An arginine on a target loop sat in the middle of this site, with a hydrophobic helix on one side and histidine-rich loops on the other. The target was the ferredoxin subunit of a nitrite reductase or ring-hydroxylating dioxygenase, and the design was an 80-residue helical minibinder.

Target sequence: MSIFKAILGICETKPLAEAAWERRDGKVTIDLKAAPQLAAKGGGVYLRGKGLTKPVLVVRGDDNKLYAYENSCTHGHRKIDPVPGEGKLKCCSVNHSTFSYDGKPLSGPAKHDIKRYEVRENGGRLEIKIV

Starting binder: QSAAEKERIFMKLMGQLVVLYLRFDKLVLKKDDDEPPSPELAKVLRKKIKVNKEFIRELPDSEYAEDLKDHIVEFEQMLQ

Structure prediction before any mutation:
């Protein structure tokens, strides 16, 4: 990671290709075969565009479960990365708020939970209820 | 524009961004999540948006451009 990325608070997660997911009727659906970043524990992507008000973070936890969140730290509104092997998430700003997979703040300046979305995995697809 | 000219523009604008982002992070530490930004923080946010827009305009192919676009949206939301 370059020093500039660290200072600017730029996360390591990248946007998922638009072809790999779709938004319909308050739901987002991801083709997991087209999202290899979600195959390994500690992996992550985010979804951007297609009318989303804020990006959606998707993480394969260290517990091998899939999680989805509004990708915005509740303190400084910056994006969030998974921290592989440590069972937590971190805001990418230099202030480094951290959160549990349940979205609850663990350390740093953030006081409020990040918004977590309900997910369901079915037949190689991940469905996320955005509302 | 030449590669040397783009490098000069990058260093100038990145220098401005570094100062503004570090200033922002110091000010935001003082902010409660439930409060609107202070006038000083709001001023820094508006300057950051301006410089982010200039960076994107001058260096659209930079590896930083897409993230800086996202940051504009995030900062505008904070100002609301």
């Amino acid at each position: 990671m370059s020093i500039f990325k660290a200072i600017l608070g730029i996360c390591e997660t990248k946007p998922l290709a638009e072809a790999a997911w779709e938004r319909r009727d308050g739901k987002v659906t991801i083709d997991l075969k087209a999202a290899p970043q979600l195959a390994a524990k500690g992996g992550g992507v985010y979804l951007r565009g297609k009318g989303l008000t804020k990006p959606v973070l998707v993480v394969r936890g260290d517990d091998n479960k899939l999680y989805a969140y509004e990708n915005s730290c509740t303190h400084g509104h910056r994006k969030i990365d998974p921290v592989p092997g440590e069972g937590k998430l971190k805001c990418c700003s230099v202030n480094h708020s951290t959160f549990s997979y349940d979205g609850k703040p663990l350390s740093g300046p953030a006081k409020h939970d990040i918004k977590r979305y309900e997910v369901r995995e079915n037949g190689g697809r991940l469905e996320i209820k955005i509302v | 524009q030449s590669a040397a000219e783009k490098e000069r523009i990058f260093m100038k604008l990145m220098g401005q961004l570094v100062v503004l982002y570090l200033r922002f992070d110091k000010l935001v530490l003082k902010k409660d999540d439930d409060e609107p930004p202070s006038p000083e923080l709001a001023k820094v946010l508006r300057k950051k948006i301006k410089v982010n827009k200039e960076f994107i305009r001058e260096l659209p192919d930079s590896e930083y451009a897409e993230d800086l676009k996202d940051h504009i949206v995030e900062f505008e939301q904070m100002l609301q």

Every structure and every effect on binding here came from computation, with nothing measured in the lab.

That arginine, target R78, initially met binder residues Y21, D25 and E74. Binder helix 1 also covered target F4, I7 and L8, while helix 3 presented acidic side chains to target R48 and K79. Each round mutated the baseline, meaning the best binder so far, and was compared with it.

## Round 1: M14I, R23K, L29A

Together, M14I, R23K and L29A gave a predicted loss. In helix 1, I14 kept methionine's contact with target F4 but no longer reached L8. A29 only grazed target N95 and P109, where leucine had packed, and position 23 stayed off the interface. Reduced hydrophobic contact was the likely cost, though no mutation was isolated.

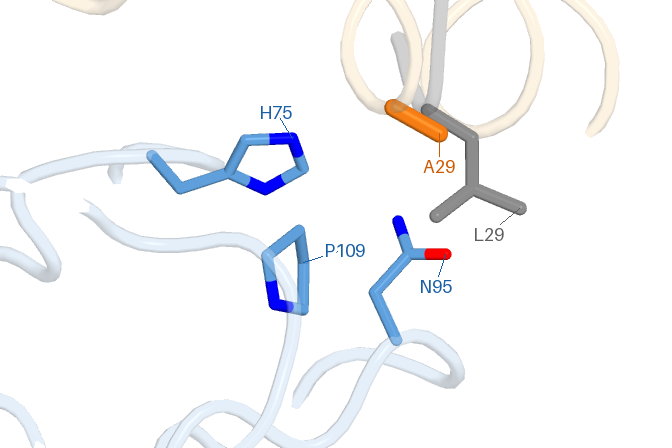
L29A beside target H75, N95 and P109, with the old side chain gray, the new one orange and target residues blue. Throughout, dashed lines are the polar contacts of just the one model drawn; the description keeps to bonds found in a majority of the models.

## Round 2: M14V, Y64T

A large predicted loss followed M14V and Y64T. In helix 3, Y64 had hydrogen-bonded to target S2 and rested against F4, K5 and I10, whereas threonine just brushed I10. V14 missed target L8, and binder F10 left target F4. Binder L17 picked up target L8, apparently too little to compensate for the smaller side chains.

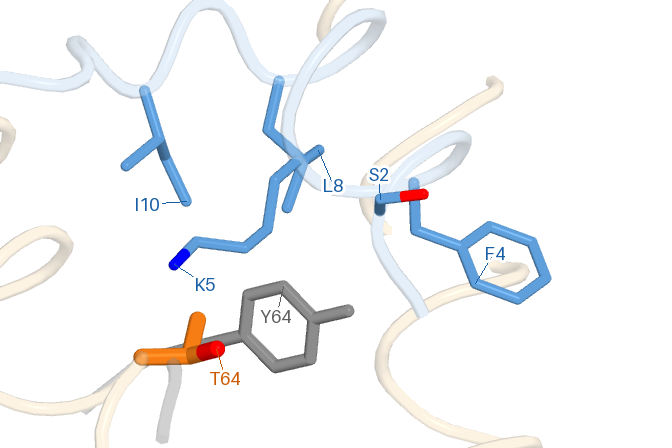
Y64T with target S2, F4, K5, L8 and I10.

## Round 3: E63T, Y64R, D67E

Combining E63T, Y64R and D67E produced a large predicted loss. Loop residue 63 gave up its salt bridge to target K5. R64 kept the hydrogen bond to target S2 without the ring's packing, suggesting that this bond could not replace an aromatic surface. E67 still lay against target I10. Elsewhere, binder E74 lost its salt bridge to target K79, and binder K48 approached the similarly charged target R78.

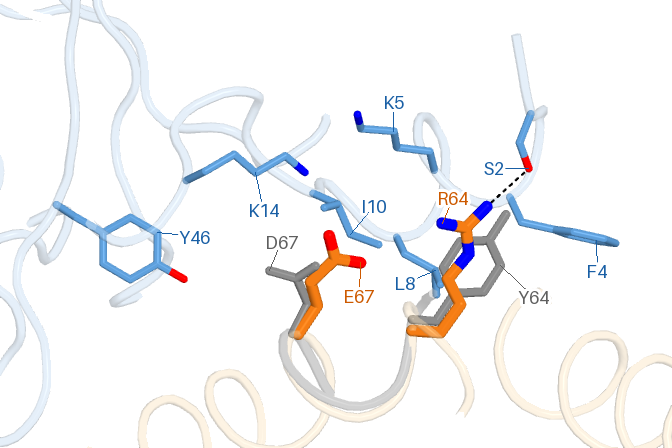
Y64R and D67E with target S2, F4, K5, L8, I10, K14 and Y46.

## Round 4: A4K

A4K left the prediction essentially unchanged. Neither side chain at this early helix 1 position made lasting contact with the target, and the baseline kept alanine.

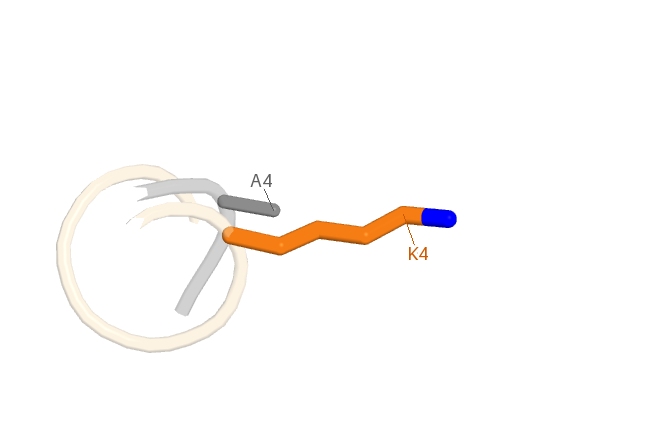
A4K, with no target residue near enough to draw.

## Round 5: V44T

V44T was predicted to be about neutral and was not kept. It exchanged a methyl for a hydroxyl in helix 2, where neither residue engaged the target.

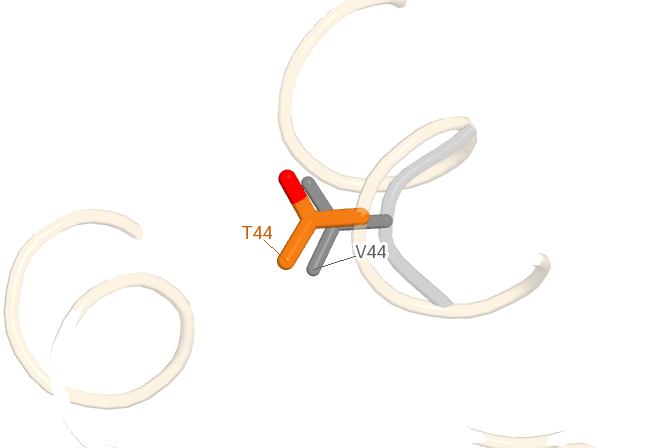
V44T, with no target residue in drawing range.

## Round 6: E74Q

E74Q brought no clear predicted gain or loss. The helix 3 glutamate had lain against target H77 and formed salt bridges with R78 and K79, all of which glutamine only skimmed. The contacts did not explain this tolerance, and E74 stayed.

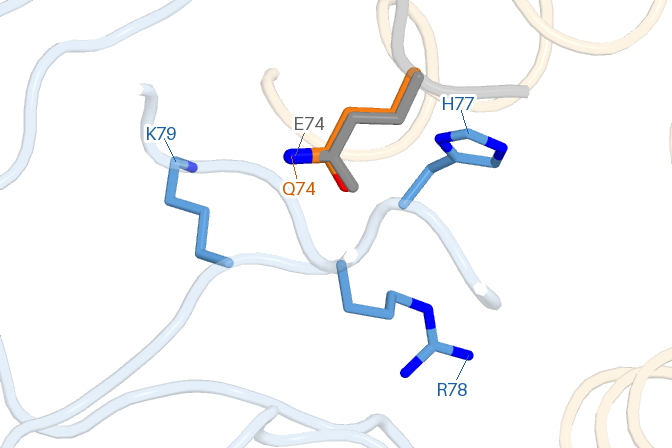
E74Q with target H77, R78 and K79.

## Round 7: M14L, Y21D, K31Q

M14L, Y21D and K31Q came out as a predicted loss. L14 held target F4 and L8 and added I7, while loop residue 31 remained marginal to target H75. D21, however, lost tyrosine's packing against target L8 and R78, and binder V18 and L22 slipped off the target helix. Replacing a ring with a short, charged group beside a hydrophobic patch was the plausible cause.

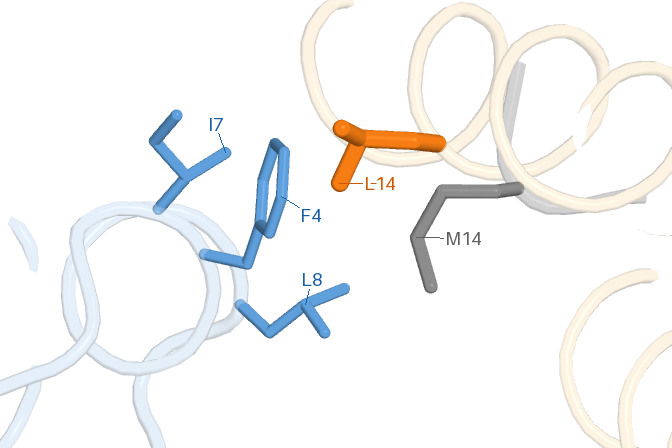
M14L with target F4, I7 and L8.

## Round 8: A4K, L45I

Pairing A4K with L45I gave a predicted gain, and both entered the baseline. Neither position had a steady target partner before or after. Since A4K alone had been neutral, the benefit presumably involved I45 in helix 2, for reasons the contacts did not reveal.

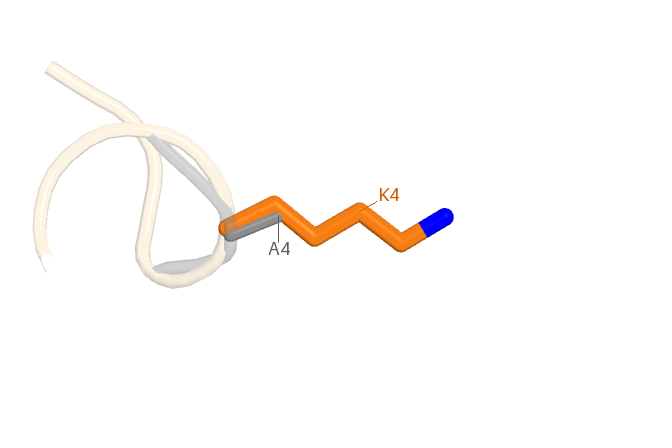
A4K, with no target residue close enough to show.

## Round 9: N52Q, L68F

With N52Q and L68F came a large predicted loss. Position 52 in helix 2 stayed clear of the target, while F68 in helix 3 settled against target L8, which leucine had scarcely reached. The ring may have crowded the binder's own helices despite that added contact.

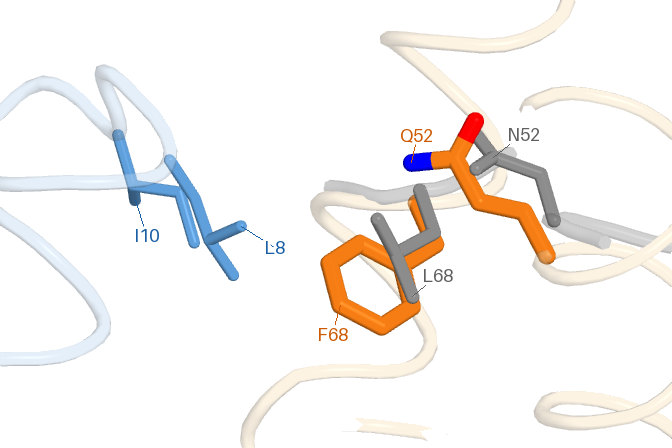
L68F and N52Q with target L8 and I10.

## Round 10: L29N

L29N yielded a predicted gain and was carried forward. Asparagine stayed against target N95 but let go of P109. Binder D33 gained a hydrogen bond to target H75 as binder V28 stopped packing there, binder E66 leaned on target R48, and target K79 switched its salt bridge from binder E74 to D67. The benefit may have come from this wider rearrangement.

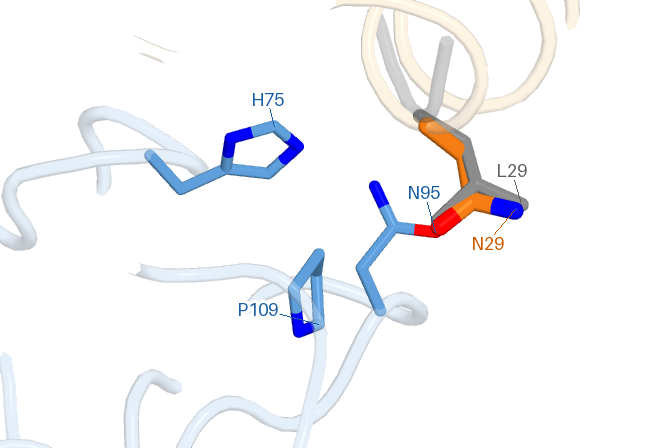
L29N with target H75, N95 and P109.

## Round 11: E74Q, M78Y

E74Q plus M78Y led to a predicted loss. In this baseline, E74 formed a salt bridge with target K54 and hydrogen bonds to S72 and H77. Glutamine traded these for a hydrogen bond to the backbone of target N71, and binder Q77 lost its bond to target K54. Y78 met target H77 as methionine had. Either the glutamate mattered more than in round 6 or the bulkier tyrosine contributed, and the pair could not settle which.

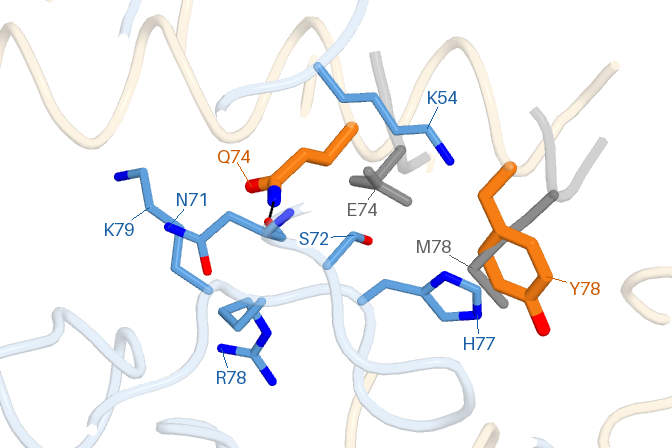
E74Q and M78Y with target K54, N71, S72, H77, R78 and K79.

## Round 12: N52Q

On its own, N52Q delivered a predicted gain and joined the baseline. Target contacts offered no explanation, though glutamine generally suits a helix better than asparagine. The result pointed to L68F as the problem in round 9, allowing for the changed baseline.

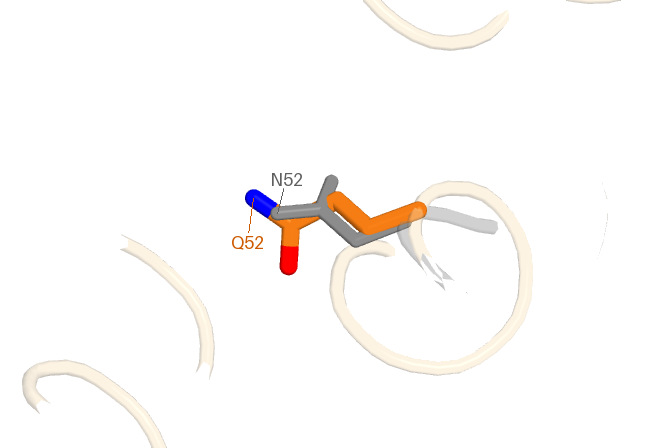
N52Q, with no target residue near enough to appear.

## Round 13: Y21V

Y21V registered a predicted loss. Valine retained target L8 but not R78, and binder V18 came off target F4. Binder F24 moved against target R78, and binder L17 and Y64 against target L8, without making up the difference. As with aspartate earlier, a short side chain seemed unable to span the hydrophobic helix and the arginine.

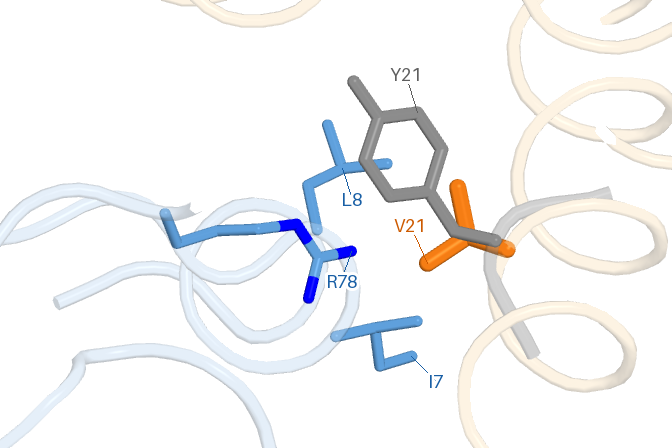
Y21V with target I7, L8 and R78.

## Round 14: Y64H

The result for Y64H was a predicted loss. Histidine kept target K5 and I10 but lost F4, and the salt bridge from binder E63 to target K5 disappeared. Threonine and arginine had also missed target F4, suggesting that tyrosine's larger ring was useful for reaching it.

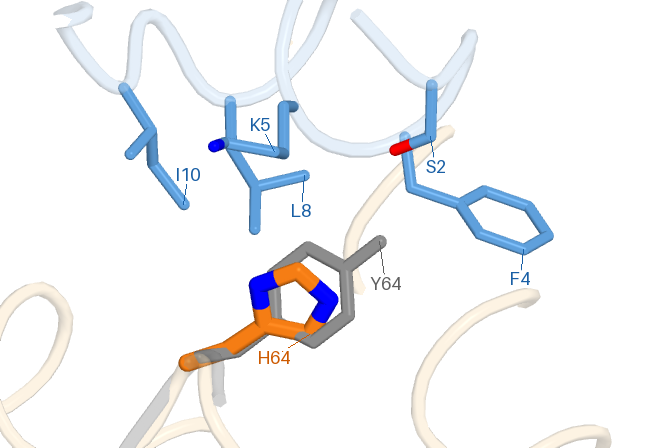
Y64H with target S2, F4, K5, L8 and I10.

## Round 15: V18I

V18I made no appreciable predicted difference. Both side chains nestled against target F4 and I7, so this helix 1 position appeared to have room for the extra carbon. The baseline kept valine.

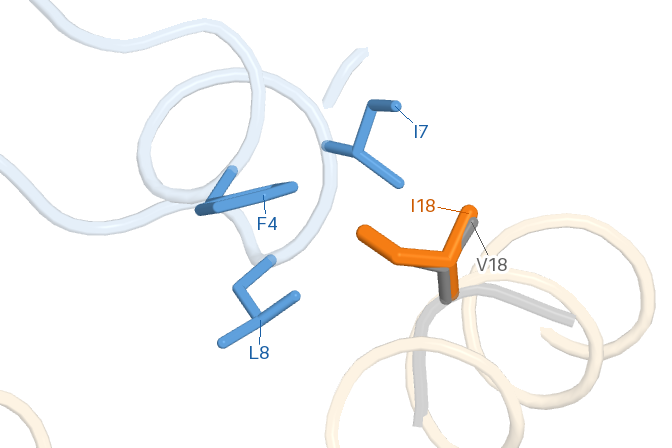
V18I with target F4, I7 and L8.

## Round 16: N29L, V44T, K48M

N29L, V44T and K48M produced a predicted gain, and all were kept. The restored leucine regained target P109 alongside N95, while binder D32 lost a salt bridge to target K111. Neither helix 2 position held a target contact. K48M removed a positive charge that had approached target R78 in rounds 3 and 7, which may have helped. Leucine could not be given the credit, especially after round 10.

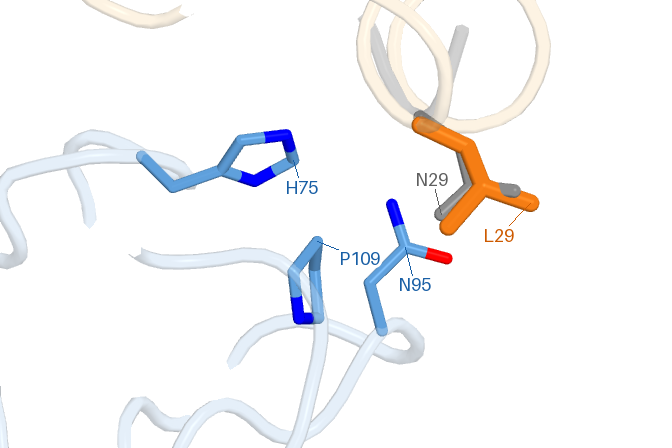
N29L with target H75, N95 and P109.

## Round 17: D25Q, L29E, F75Y

D25Q, L29E and F75Y caused a large predicted loss. In helix 1, Q25 still touched target V94 but lacked aspartate's salt bridge to R78 and backbone hydrogen bond to N95. E29 left target P109 and hardly reached N95. In helix 3, Y75 hydrogen-bonded to and lay against target R78, which phenylalanine had only grazed, while binder Y21 lost its place there. A neutral partner was probably a poor substitute for the arginine's lost carboxylate.

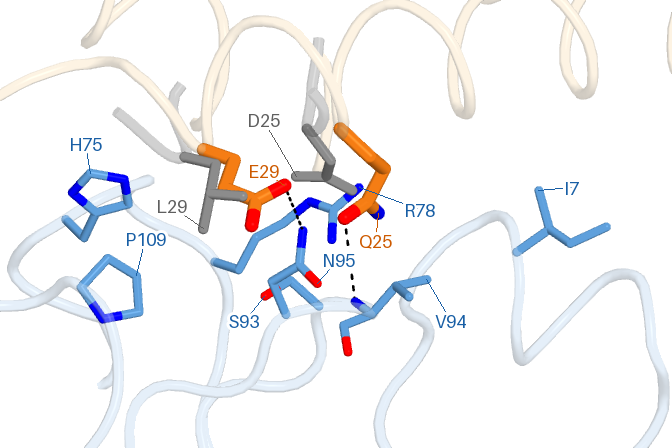
D25Q and L29E with target I7, H75, R78, S93, V94, N95 and P109.

## Round 18: V28G, D70A

For V28G with D70A, the predicted loss was large. G28 gave up valine's packing and backbone hydrogen bond to target H75, and may have loosened the end of helix 1. In helix 3, A70 lost aspartate's salt bridges to target R48 and K79 and its contact with P55. Binder L29 also shifted from target N95 and P109 to H77. Either mutation could have driven the loss.

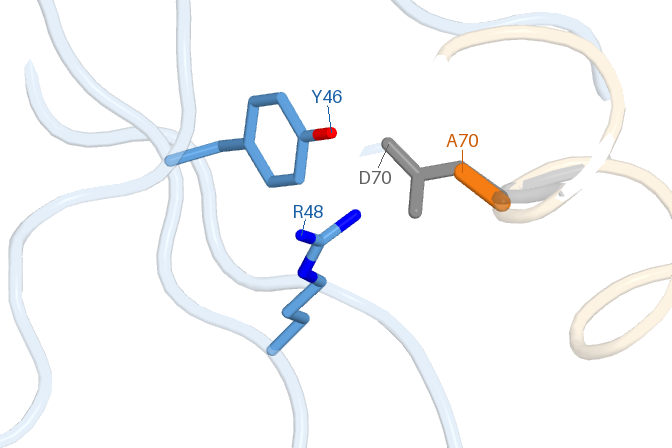
D70A with target Y46 and R48, the old binder overlaid on the new pose.

## The resulting design

The best design came from round 16: QSAKEKERIFMKLMGQLVVLYLRFDKLVLKKDDDEPPSPELAKTIRKMIKVQKEFIRELPDSEYAEDLKDHIVEFEQMLQ

It carried A4K, V44T, L45I, K48M and N52Q, and showed a large predicted gain over the start. None of these residues steadily contacted the target, so they may have acted through the binder's fold or charge distribution.

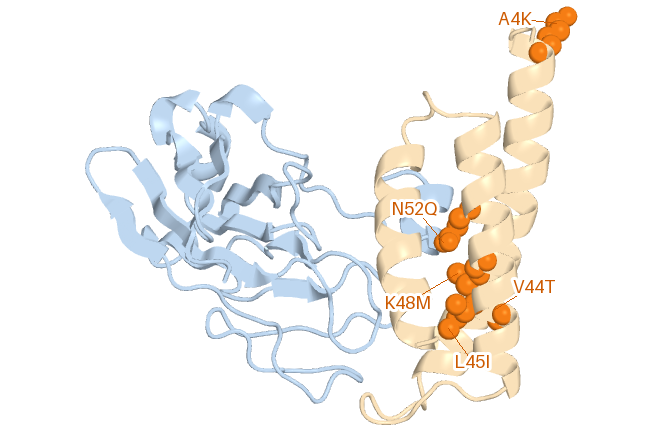
The final complex, with the target pale blue, the binder pale orange and side chains that differ from the start as orange spheres.

## What the predictions favored

Against target F4, I7 and L8, the predictions favored a hydrophobic face made of binder F10, M14, L22 and valine or isoleucine at 18. Single mutations best supported the binder's tyrosines, with Y21 spanning target L8 and R78, and Y64 covering target F4, K5 and I10.

The favored designs met the basic surface with acids, pairing binder D25 with target R78, binder D70 with target R48 and K79, and binder E63 with target K5, although these were only mutated in combinations. Binder E74 tolerated glutamine in the starting design. Binder V28 held target H75, and either leucine or asparagine at 29 could sit against target N95.

Predicted losses accompanied smaller side chains at binder positions 21 and 64, beta-branching at 14, glycine at 28, phenylalanine at 68, and removal of the charge at 25 or 70. Overall, the predictions favored preserving the aromatic and acidic interface while adjusting helix 2 behind it.